Editing a nanobody against a bacterial deaminase

The target is bacterial 2-iminobutanoate/2-iminopropanoate deaminase: MAQSRDIERIQVTTAPSAVAPYAHAVRAGDFYFITGQMPIDPQTNEYVTGDAAAQTARVLENLKIVLASCNLTLSDVVSARVFLTDMRDFEAVNNVYQSYFASALPARTCVAVTGLAGGADVEIDLIAYSPGAY

The starting nanobody, numbered sequentially along its chain: QVQLVESGGGLVQAGGSLRLSCAASRSVFRILSMGWYRQAPGKQRELVADIASDGITIYADSVKGRFTIARDNAKNTAYLQMNSLKPEDTAVYYCNAIIIDDDAQQLWGQGTQVTVSS

Here is the predicted structure of the unmutated complex.
């Protein structure tokens, strides 16, 4: 029963390169824990310029890359955590976020933090669920 | 109400090419991304290609180097050029657009069958 541990650590070569020691996703049973994404251009590995709305769109596009490598989409997401450096960006971020999740809203926590890596203003991590996806 | 109008699918032999097209039915305030997902019978829907408003493209590993996505913002249209097609590419291809138009919206096309014979 060694296979019953059922943990898979996933690196995604088409997503932005790791800026710290982490896997892009970890699958534990039917759940996928998706690493927090930053507003980084996956081709240049540079942080994008722009306001919180532009950064949120880039973050969510990067999350789509990681989910796709797991054969998942945003509609498989059950939990999202949104990290901001300034809560004045709350409405701008939510407008973009709502477009991406639309009719499949996950559970959510949104908080302000003192800072994010690389001076980013937005970071988002996810938990996805796919029963029997093995 | 905004709809996505899809065209370009069909039957093709392995090694052949097809070009898919997807247009918004009218102008919208902003298109955040346009792209295609595909679903083969008995399989989960998977991302094929995506192009964001910042011009950054995403491709599934299985299509990289064979498929090219582009958008024409003046026409609110995306194109997927599919070259060197393989039987494994057989699926229904769904256009997806993420937009802001008064309200935030995510739109899906009705789907376009692509069949690649060996």
């Amino acid at each position: 029963m060694a296979q019953s541990r059922d943990i898979e650590r996933i690196q995604v070569t088409t997503a932005p390169s790791a800026v710290a020691p982490y896997a892009h996703a970890v699958r534990a049973g039917d759940f996928y824990f998706i690493t927090g994404q930053m507003p980084i251009d996956p081709q240049t590995n540079e942080y994008v310029t722009g306001d919180a709305a532009a950064q949120t769109a880039r973050v969510l596009e990067n999350l789509k890359i990681v989910l796709a490598s797991c054969n998942l989409t945003l509609s498989d997401v059950v939990s999202a955590r949104v990290f901001l450096t300034d809560m004045r960006d709350f409405e701008a971020v939510n407008n973009v976020y709502q477009s991406y999740f639309a009719s499949a809203l996950p559970a959510r926590t949104c908080v302000a933090v003192t800072g994010l890596a690389g001076g980013a203003d937005v970071e988002i991590d996810l938990i996805a669920y796919s029963p029997g996806a093995y | 109400q905004v709809q996505l109008v899809e065209s370009g699918g069909g039957l093709v032999q392995a090694g052949g090419s097809l070009r898919l097209s997807c247009a918004a039915s009218r102008s919208v305030f902003r298109i955040l991304s346009m792209g295609w997902y595909r679903q083969a019978p008995g399989k989960q829907r998977e991302l094929v290609a995506d192009i964001a408003s910042d011009g950054i493209t995403i491709y599934a590993d299985s299509v990289k180097g064979r498929f090219t996505i582009a958008r024409d913002n003046a026409k609110n249209t995306a194109y997927l050029q599919m070259n060197s097609l393989k039987p494994e590419d057989t699926a229904v291809y769904y256009c997806n657009a993420i937009i802001i138009d008064d309200d935030a919206q995510q739109l899906w096309g009705q789907g376009t069958q692509v069949t690649v014979s060996s």

All structures and binding outcomes here are computed predictions, and none has been tested by experiment.

1. How would you describe the predicted impact of editing the nanobody's Asp54 to Ser and Ile100 to Phe? Result: Strongly negative, with no reliable binding pose. The starting design remains the parent, the best design so far. Its Asp54, in CDR2, forms a salt bridge with the target's Arg58, while Ile100, in CDR3, only grazes the target's Asn95 and Ser99. Serine cannot supply that charge pairing, though the bulky phenylalanine may also contribute.

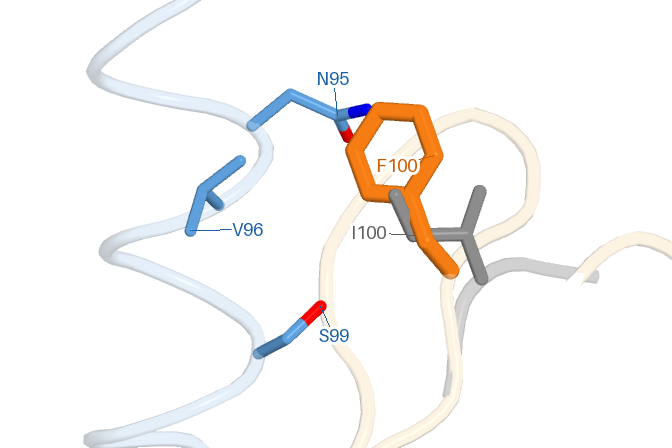
Ile100 to Phe on the parent's pose near target Asn95, Val96 and Ser99, with the old side chain gray, the new one orange and target residues blue. Here and below, any dashes link polar atoms that lie close in one sampled model; some don't hold up in repeat predictions, and the text doesn't count them.

2. Is the variant with Leu32 to Ser and Asp50 to Trp predicted to bind more strongly? Result: No, it appears weaker and is set aside. In the parent, Leu32 of CDR1 rests against the target's Tyr100, and Asp50 of CDR2 pairs with the target's Lys64. The variant docks differently: Ser32 hydrogen-bonds to target Asp41 and Thr44, while Trp50 lies against target Val48, Thr49 and Ala54, hydrogen-bonding to Thr49. These contacts apparently do not replace the original ones.

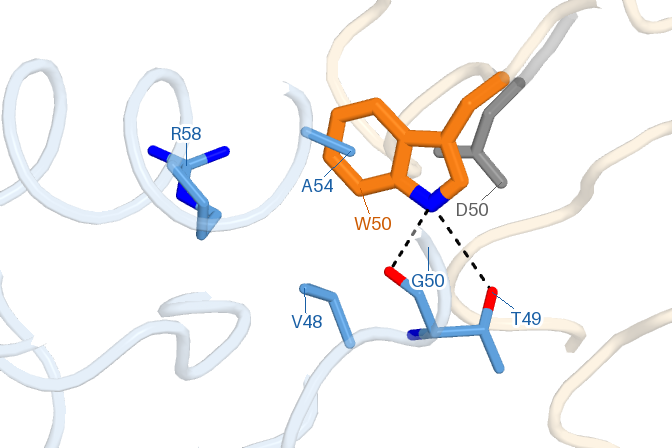
Asp50 to Trp near target Val48, Thr49 and Ala54, with the parent overlaid on the new pose.

3. How does the variant with Leu32 to Gln and Asp54 to Glu compare with the parent? Result: It is predicted to bind far more weakly, finds no convincing pose and is dropped. Glutamine puts a polar group where leucine meets the ring of target Tyr100. Glutamate keeps the negative charge facing target Arg58 but is one carbon longer. Either lost hydrophobic contact or altered reach could matter.

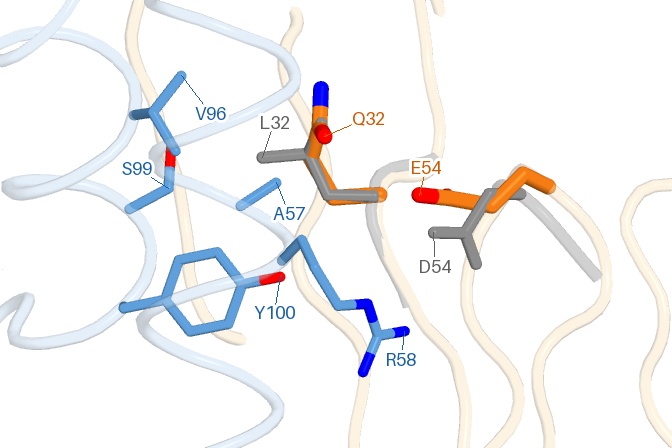
Leu32 to Gln and Asp54 to Glu on the parent's pose, near target Arg58 and Tyr100.

4. What is the expected effect of Leu32 to Ile, Asp54 to Phe and Gln106 to Leu? Result: Very unfavorable, and the parent stays. No dependable pose emerges. Isoleucine preserves the hydrophobic character beside target Tyr100, but phenylalanine cannot form a salt bridge with target Arg58. Leucine also lacks the amide with which Gln106, in CDR3, hydrogen-bonds to the backbone of target Ser99 and Tyr100.

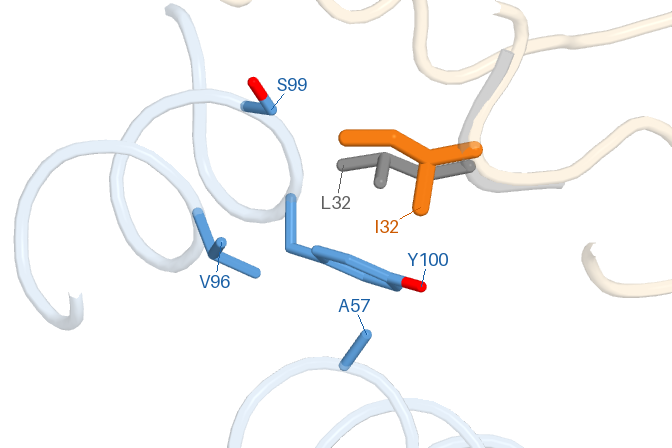
Leu32 to Ile on the parent's pose, near target Val96, Ser99 and Tyr100.

5. Do Ser33 to Gly and Asp50 to Ala strengthen predicted binding? Result: No, it appears much weaker, with no settled pose, and neither edit is kept. Ser33, in CDR1, hydrogen-bonds to the target's Glu61, and Asp50 sits near that same acid while pairing with target Lys64. Alanine would relieve the like-charge repulsion, but the edits remove both polar links to this helix, which probably costs more.

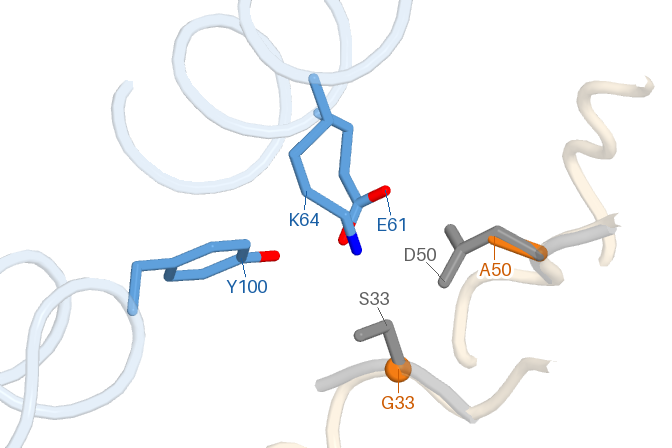
Ser33 to Gly and Asp50 to Ala on the parent's pose, near target Glu61 and Lys64.

6. How does the nanobody fare with Leu32 to Pro, Ser33 to Glu and Asp50 to Ser? Result: It is modelled as far weaker than the parent and is discarded. The pose is uncertain, so the reasons are inferred. Proline may distort CDR1 beside target Tyr100, glutamate brings a negative charge toward target Glu61, and serine gives up the salt bridge to target Lys64.

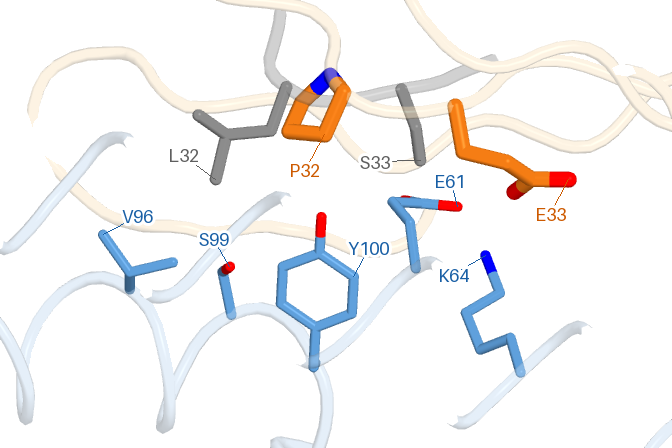
Ser33 to Glu and Leu32 to Pro, with target Glu61, Lys64 and Tyr100.

7. How would you rate the predicted impact of Leu32 to Arg and Ile99 to Tyr? Result: Negative, so the parent stands. The pose shifts. Arg32 still touches target Tyr100, adding contact with target Val96 and a hydrogen bond to target Ser99. In CDR3, however, Tyr99 loses the backbone hydrogen bond that Ile99 makes to that serine, and the binder's Ile98 slips off it too. Loosening CDR3 may outweigh the gains, which include a bond from Ser33 to target Lys64.

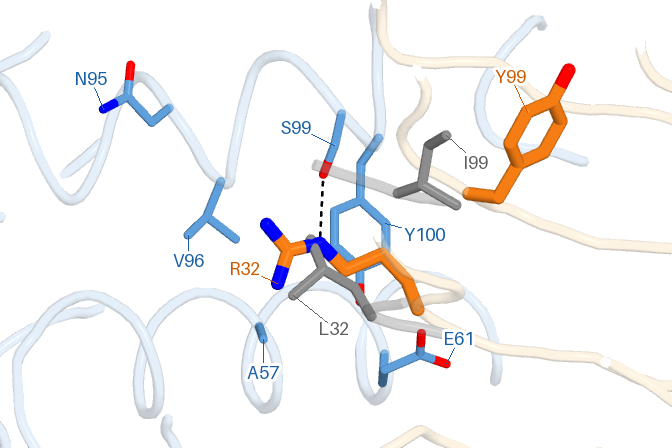
Leu32 to Arg and Ile99 to Tyr, with target Val96, Ser99 and Tyr100.

8. Is binding predicted to be stronger with Ile98 to Trp, Ala104 to Ser and Gln105 to Leu, all in CDR3? Result: No, it appears weaker, and the edits are dropped. Ile98 lies against target Ser99 and Tyr100, whereas Trp98 meets target Lys64, Leu74 and Tyr100 in a shifted pose. Ser104 keeps alanine's contact with target Ser99 but not Gln98, and Leu105 loses glutamine's faint touch on Ser99. The large ring may be displacing the loop.

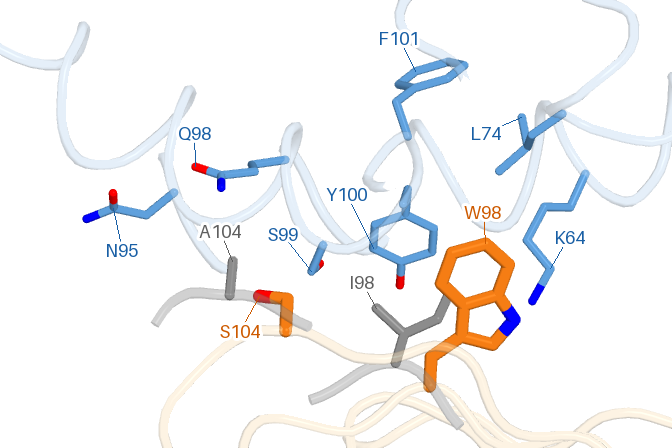
Ile98 to Trp and Ala104 to Ser, with target Lys64, Leu74, Ser99 and Tyr100.

9. Compared with the parent, how does a variant with Ile56 to Met, Ile58 to Thr and Ile98 to Leu bind? Result: Far more weakly, by prediction, and it is not kept. No trustworthy pose is found. In the parent's CDR2, Ile56 nestles against target Asp41, Pro42 and Arg58, and Ile58 meets target Ile65. Threonine offers less hydrophobic surface, while methionine and leucine change side-chain shape at two other packing sites.

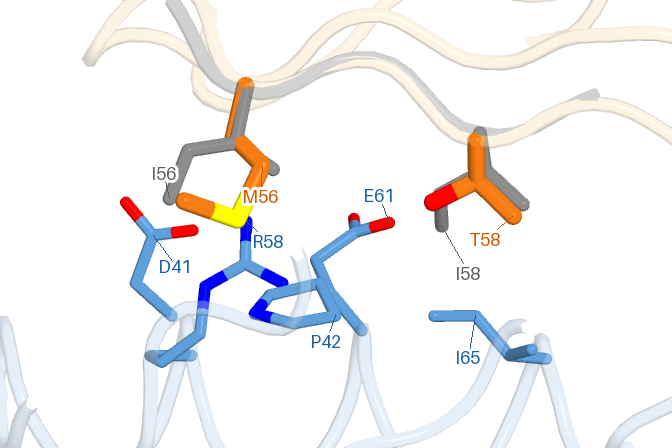
Ile56 to Met and Ile58 to Thr on the parent's pose, near target Pro42, Arg58 and Ile65.

10. What effect are Asp54 to Ser and Ile99 to Val expected to have? Result: A large negative one, with no credible pose, leaving the parent unchanged. Ile99 bonds to target Ser99 through its backbone, which valine could in principle still do. Suspicion therefore falls on the lost salt bridge to target Arg58, as in round 1, although neither round isolates it.

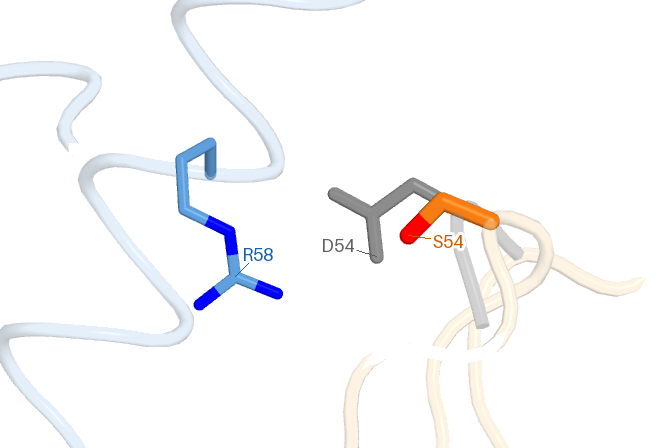
Asp54 to Ser on the parent's pose, facing target Arg58.

11. Do Ser33 to Arg, Asp50 to Glu and Ile56 to Met tighten predicted binding? Result: No, it appears far weaker, and the variant is set aside without a clear pose. On charge alone, arginine suits target Glu61 and glutamate suits target Lys64. Both are longer than the residues they replace, however, and may not fit. Methionine also alters the packing against target Pro42.

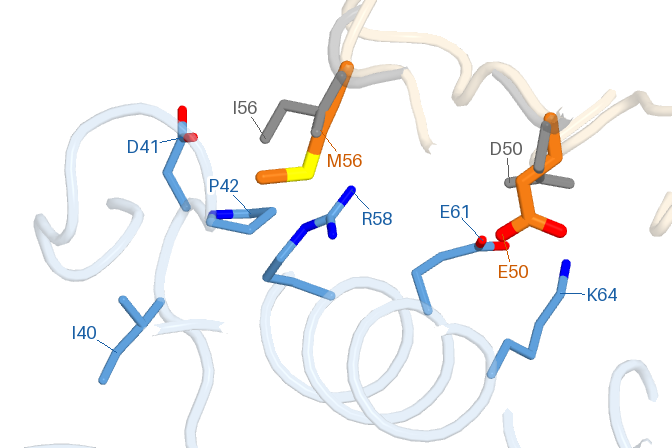
Ile56 to Met and Asp50 to Glu on the parent's pose, near target Pro42, Glu61 and Lys64.

12. How does the variant with Ser33 to Asp, Asp50 to Tyr and Ile98 to Phe compare? Result: It is computed to bind much more weakly than the parent and is dropped. Its placement is unreliable. Aspartate at 33 could repel target Glu61, tyrosine removes the charge that pairs with target Lys64, and phenylalanine adds bulk against target Ser99 and Tyr100.

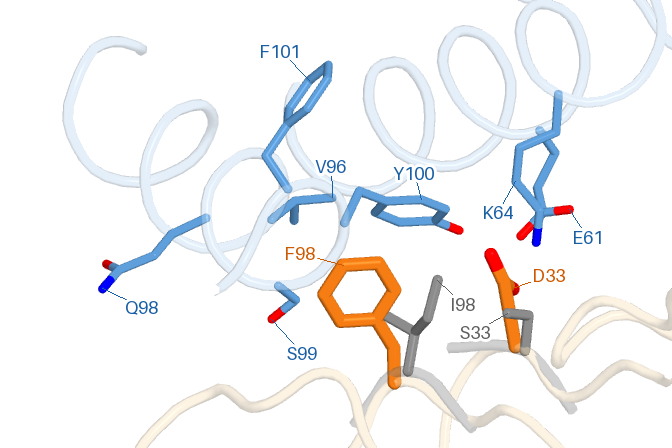
Ile98 to Phe and Ser33 to Asp on the parent's pose, near target Glu61, Ser99 and Tyr100.

13. How would you describe the predicted impact of Ser33 to Pro, Asp50 to Leu and Asp54 to Tyr? Result: Strongly negative, with no well-defined pose, so the parent stays. The edits remove the hydrogen bond to target Glu61 and the salt bridges to target Lys64 and Arg58. This charged helix face is probably poorly served by uncharged, largely hydrophobic replacements.

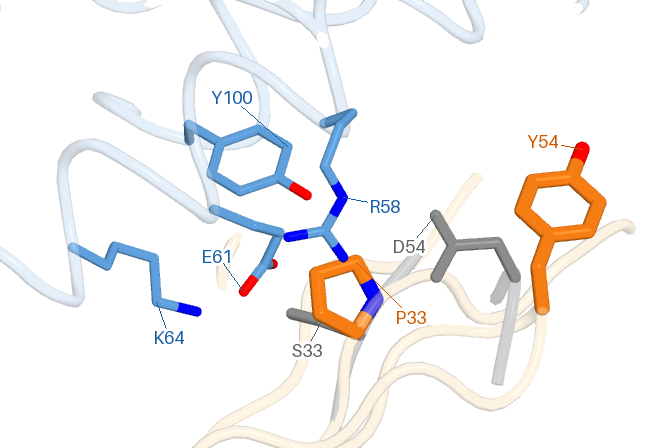
Asp54 to Tyr and Ser33 to Pro on the parent's pose, near target Arg58 and Glu61.

14. Is the variant with Ile58 to Phe, Ile100 to Met and Ala104 to Arg predicted to bind more strongly? Result: Yes, it appears much stronger and becomes the parent. Phe58 keeps the contact with target Ile65 and also reaches target Thr14. Met100 settles against target Asn95 and Val96, where isoleucine hardly touches the surface. Arg104 gives up alanine's packing and makes no lasting contact. The binder's Ser33 and Ile98 both gain contact with target Lys64. Fuller packing around an intact polar core plausibly explains the gain, but no edit can be credited alone.

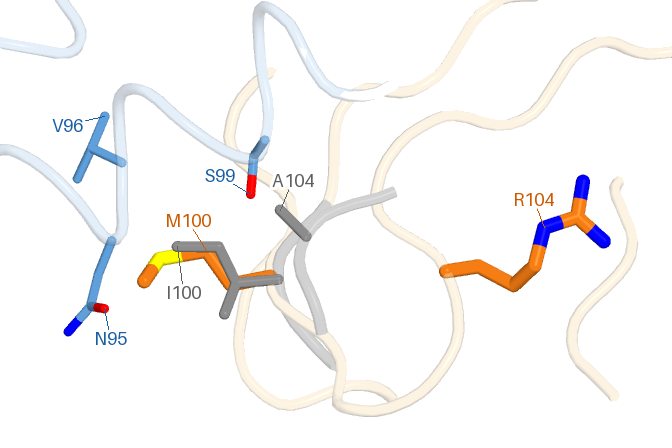
Ala104 to Arg and Ile100 to Met near target Asn95, Val96 and Ser99, with the earlier binder overlaid on the new pose.

15. How does a variant with Leu32 to Pro, Ser33 to Val and Ile56 to Leu compare with this parent? Result: It is expected to bind far more weakly, lacks a firm pose and is discarded. Valine has no hydroxyl to replace the bonds from Ser33 to target Glu61 and Lys64. Proline and leucine may also disturb the packing on target Tyr100 and Pro42, respectively.

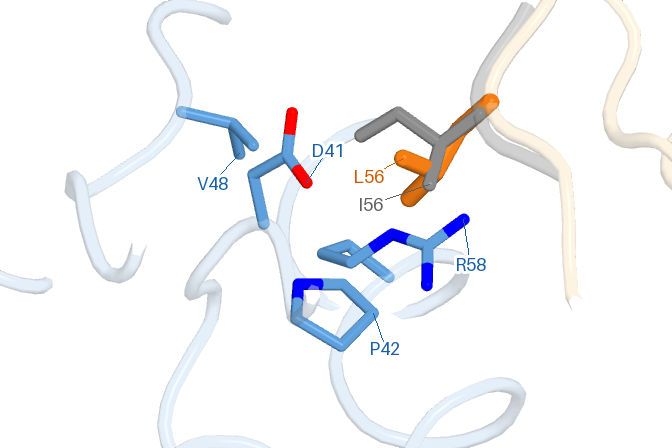
Ile56 to Leu on the parent's pose, near target Asp41, Pro42 and Arg58.

16. What is the predicted effect of Asp50 to His, Ile98 to Phe and Ile99 to Asn? Result: Very unfavorable, and none is carried forward. No reliable pose forms. Histidine cannot replace the negative charge facing target Lys64, and phenylalanine may crowd the space Ile98 fills among target Lys64, Ser99 and Tyr100. Asparagine could unsettle the backbone bond to target Ser99.

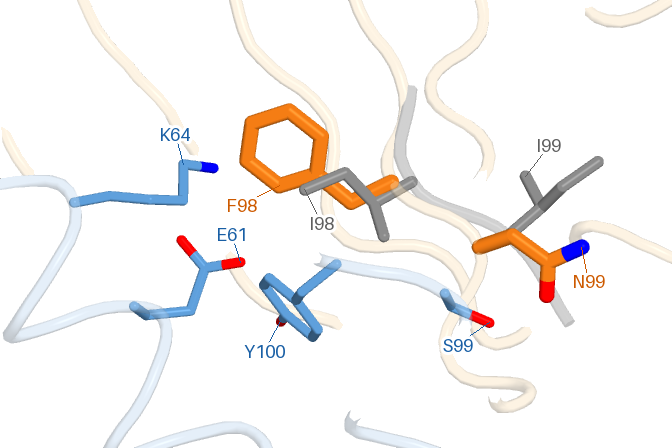
Ile98 to Phe and Ile99 to Asn on the parent's pose, near target Lys64, Ser99 and Tyr100.

17. Do Met100 to Leu and Gln106 to Asn improve predicted binding? Result: Yes, it appears stronger, and the variant becomes the parent. Leu100 keeps methionine's contact with target Asn95 but not Val96. Gln106 only brushes the target in the outgoing parent, whereas the shorter Asn106 hydrogen-bonds to the backbone of target Tyr100. The framework's Gln44 also gains packing against target Asn71. A better-placed amide may help, though the two edits are not tested separately.

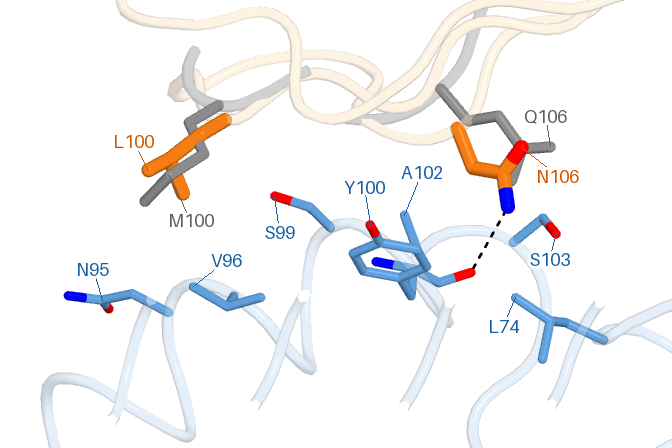
Gln106 to Asn and Met100 to Leu, with target Asn95, Val96 and Tyr100.

18. How does the variant with Ser33 to Thr, Ala52 to Thr and Asp54 to Trp compare with the parent? Result: It is predicted to bind far more weakly, with no convincing pose, and is dropped. Thr33 retains a hydroxyl, but both threonines add bulk near target Glu61, against which CDR2's small Ala52 packs. Tryptophan also removes the salt bridge to target Arg58.

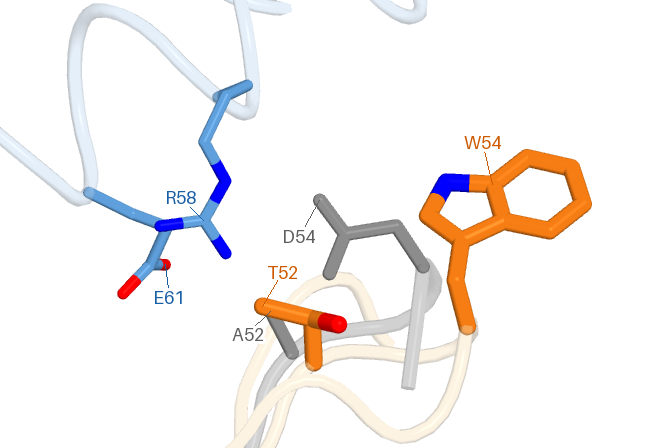
Asp54 to Trp and Ala52 to Thr on the parent's pose, near target Arg58 and Glu61.

The best design overall comes from round 17 and carries Ile58 to Phe, Ile100 to Leu, Ala104 to Arg and Gln106 to Asn. It is predicted to bind far better than the start, with a confidently modelled interface.

Its sequence: QVQLVESGGGLVQAGGSLRLSCAASRSVFRILSMGWYRQAPGKQRELVADIASDGITFYADSVKGRFTIARDNAKNTAYLQMNSLKPEDTAVYYCNAIILDDDRQNLWGQGTQVTVSS

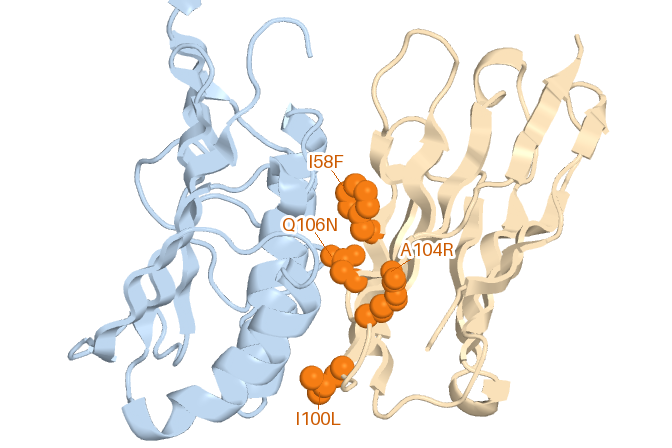
The final complex, with the target pale blue, the binder pale orange and side chains that differ from the start as orange spheres.

The predictions favor short side chains facing the target's charged helix: Asp54 for target Arg58, Asp50 for target Lys64, Ser33 bonding to target Glu61 and Lys64, and Ala52 fitting against Glu61. Every variant altering these positions fares worse, though always with several edits at once.

Around this core, they favor hydrophobic packing: Leu32 and Ile98 on target Tyr100, Ile56 on target Pro42, an aromatic Phe58 spanning target Thr14 and Ile65, and an aliphatic residue at 100 against target Asn95. Hydrogen bonds from the binder's Thr57, Ile99 backbone and Asn106 engage target Gln43, Ser99 and the Tyr100 backbone, respectively. The framework's Tyr37, Gln44 and Leu47 meet target Thr73, Asn71 and Ala68.

The predictions argue against removing or lengthening either aspartate, replacing Ser33, putting proline or polar residues at 32, and placing a large ring at 98. New contacts appear most useful when they extend the existing pose and preserve its polar core.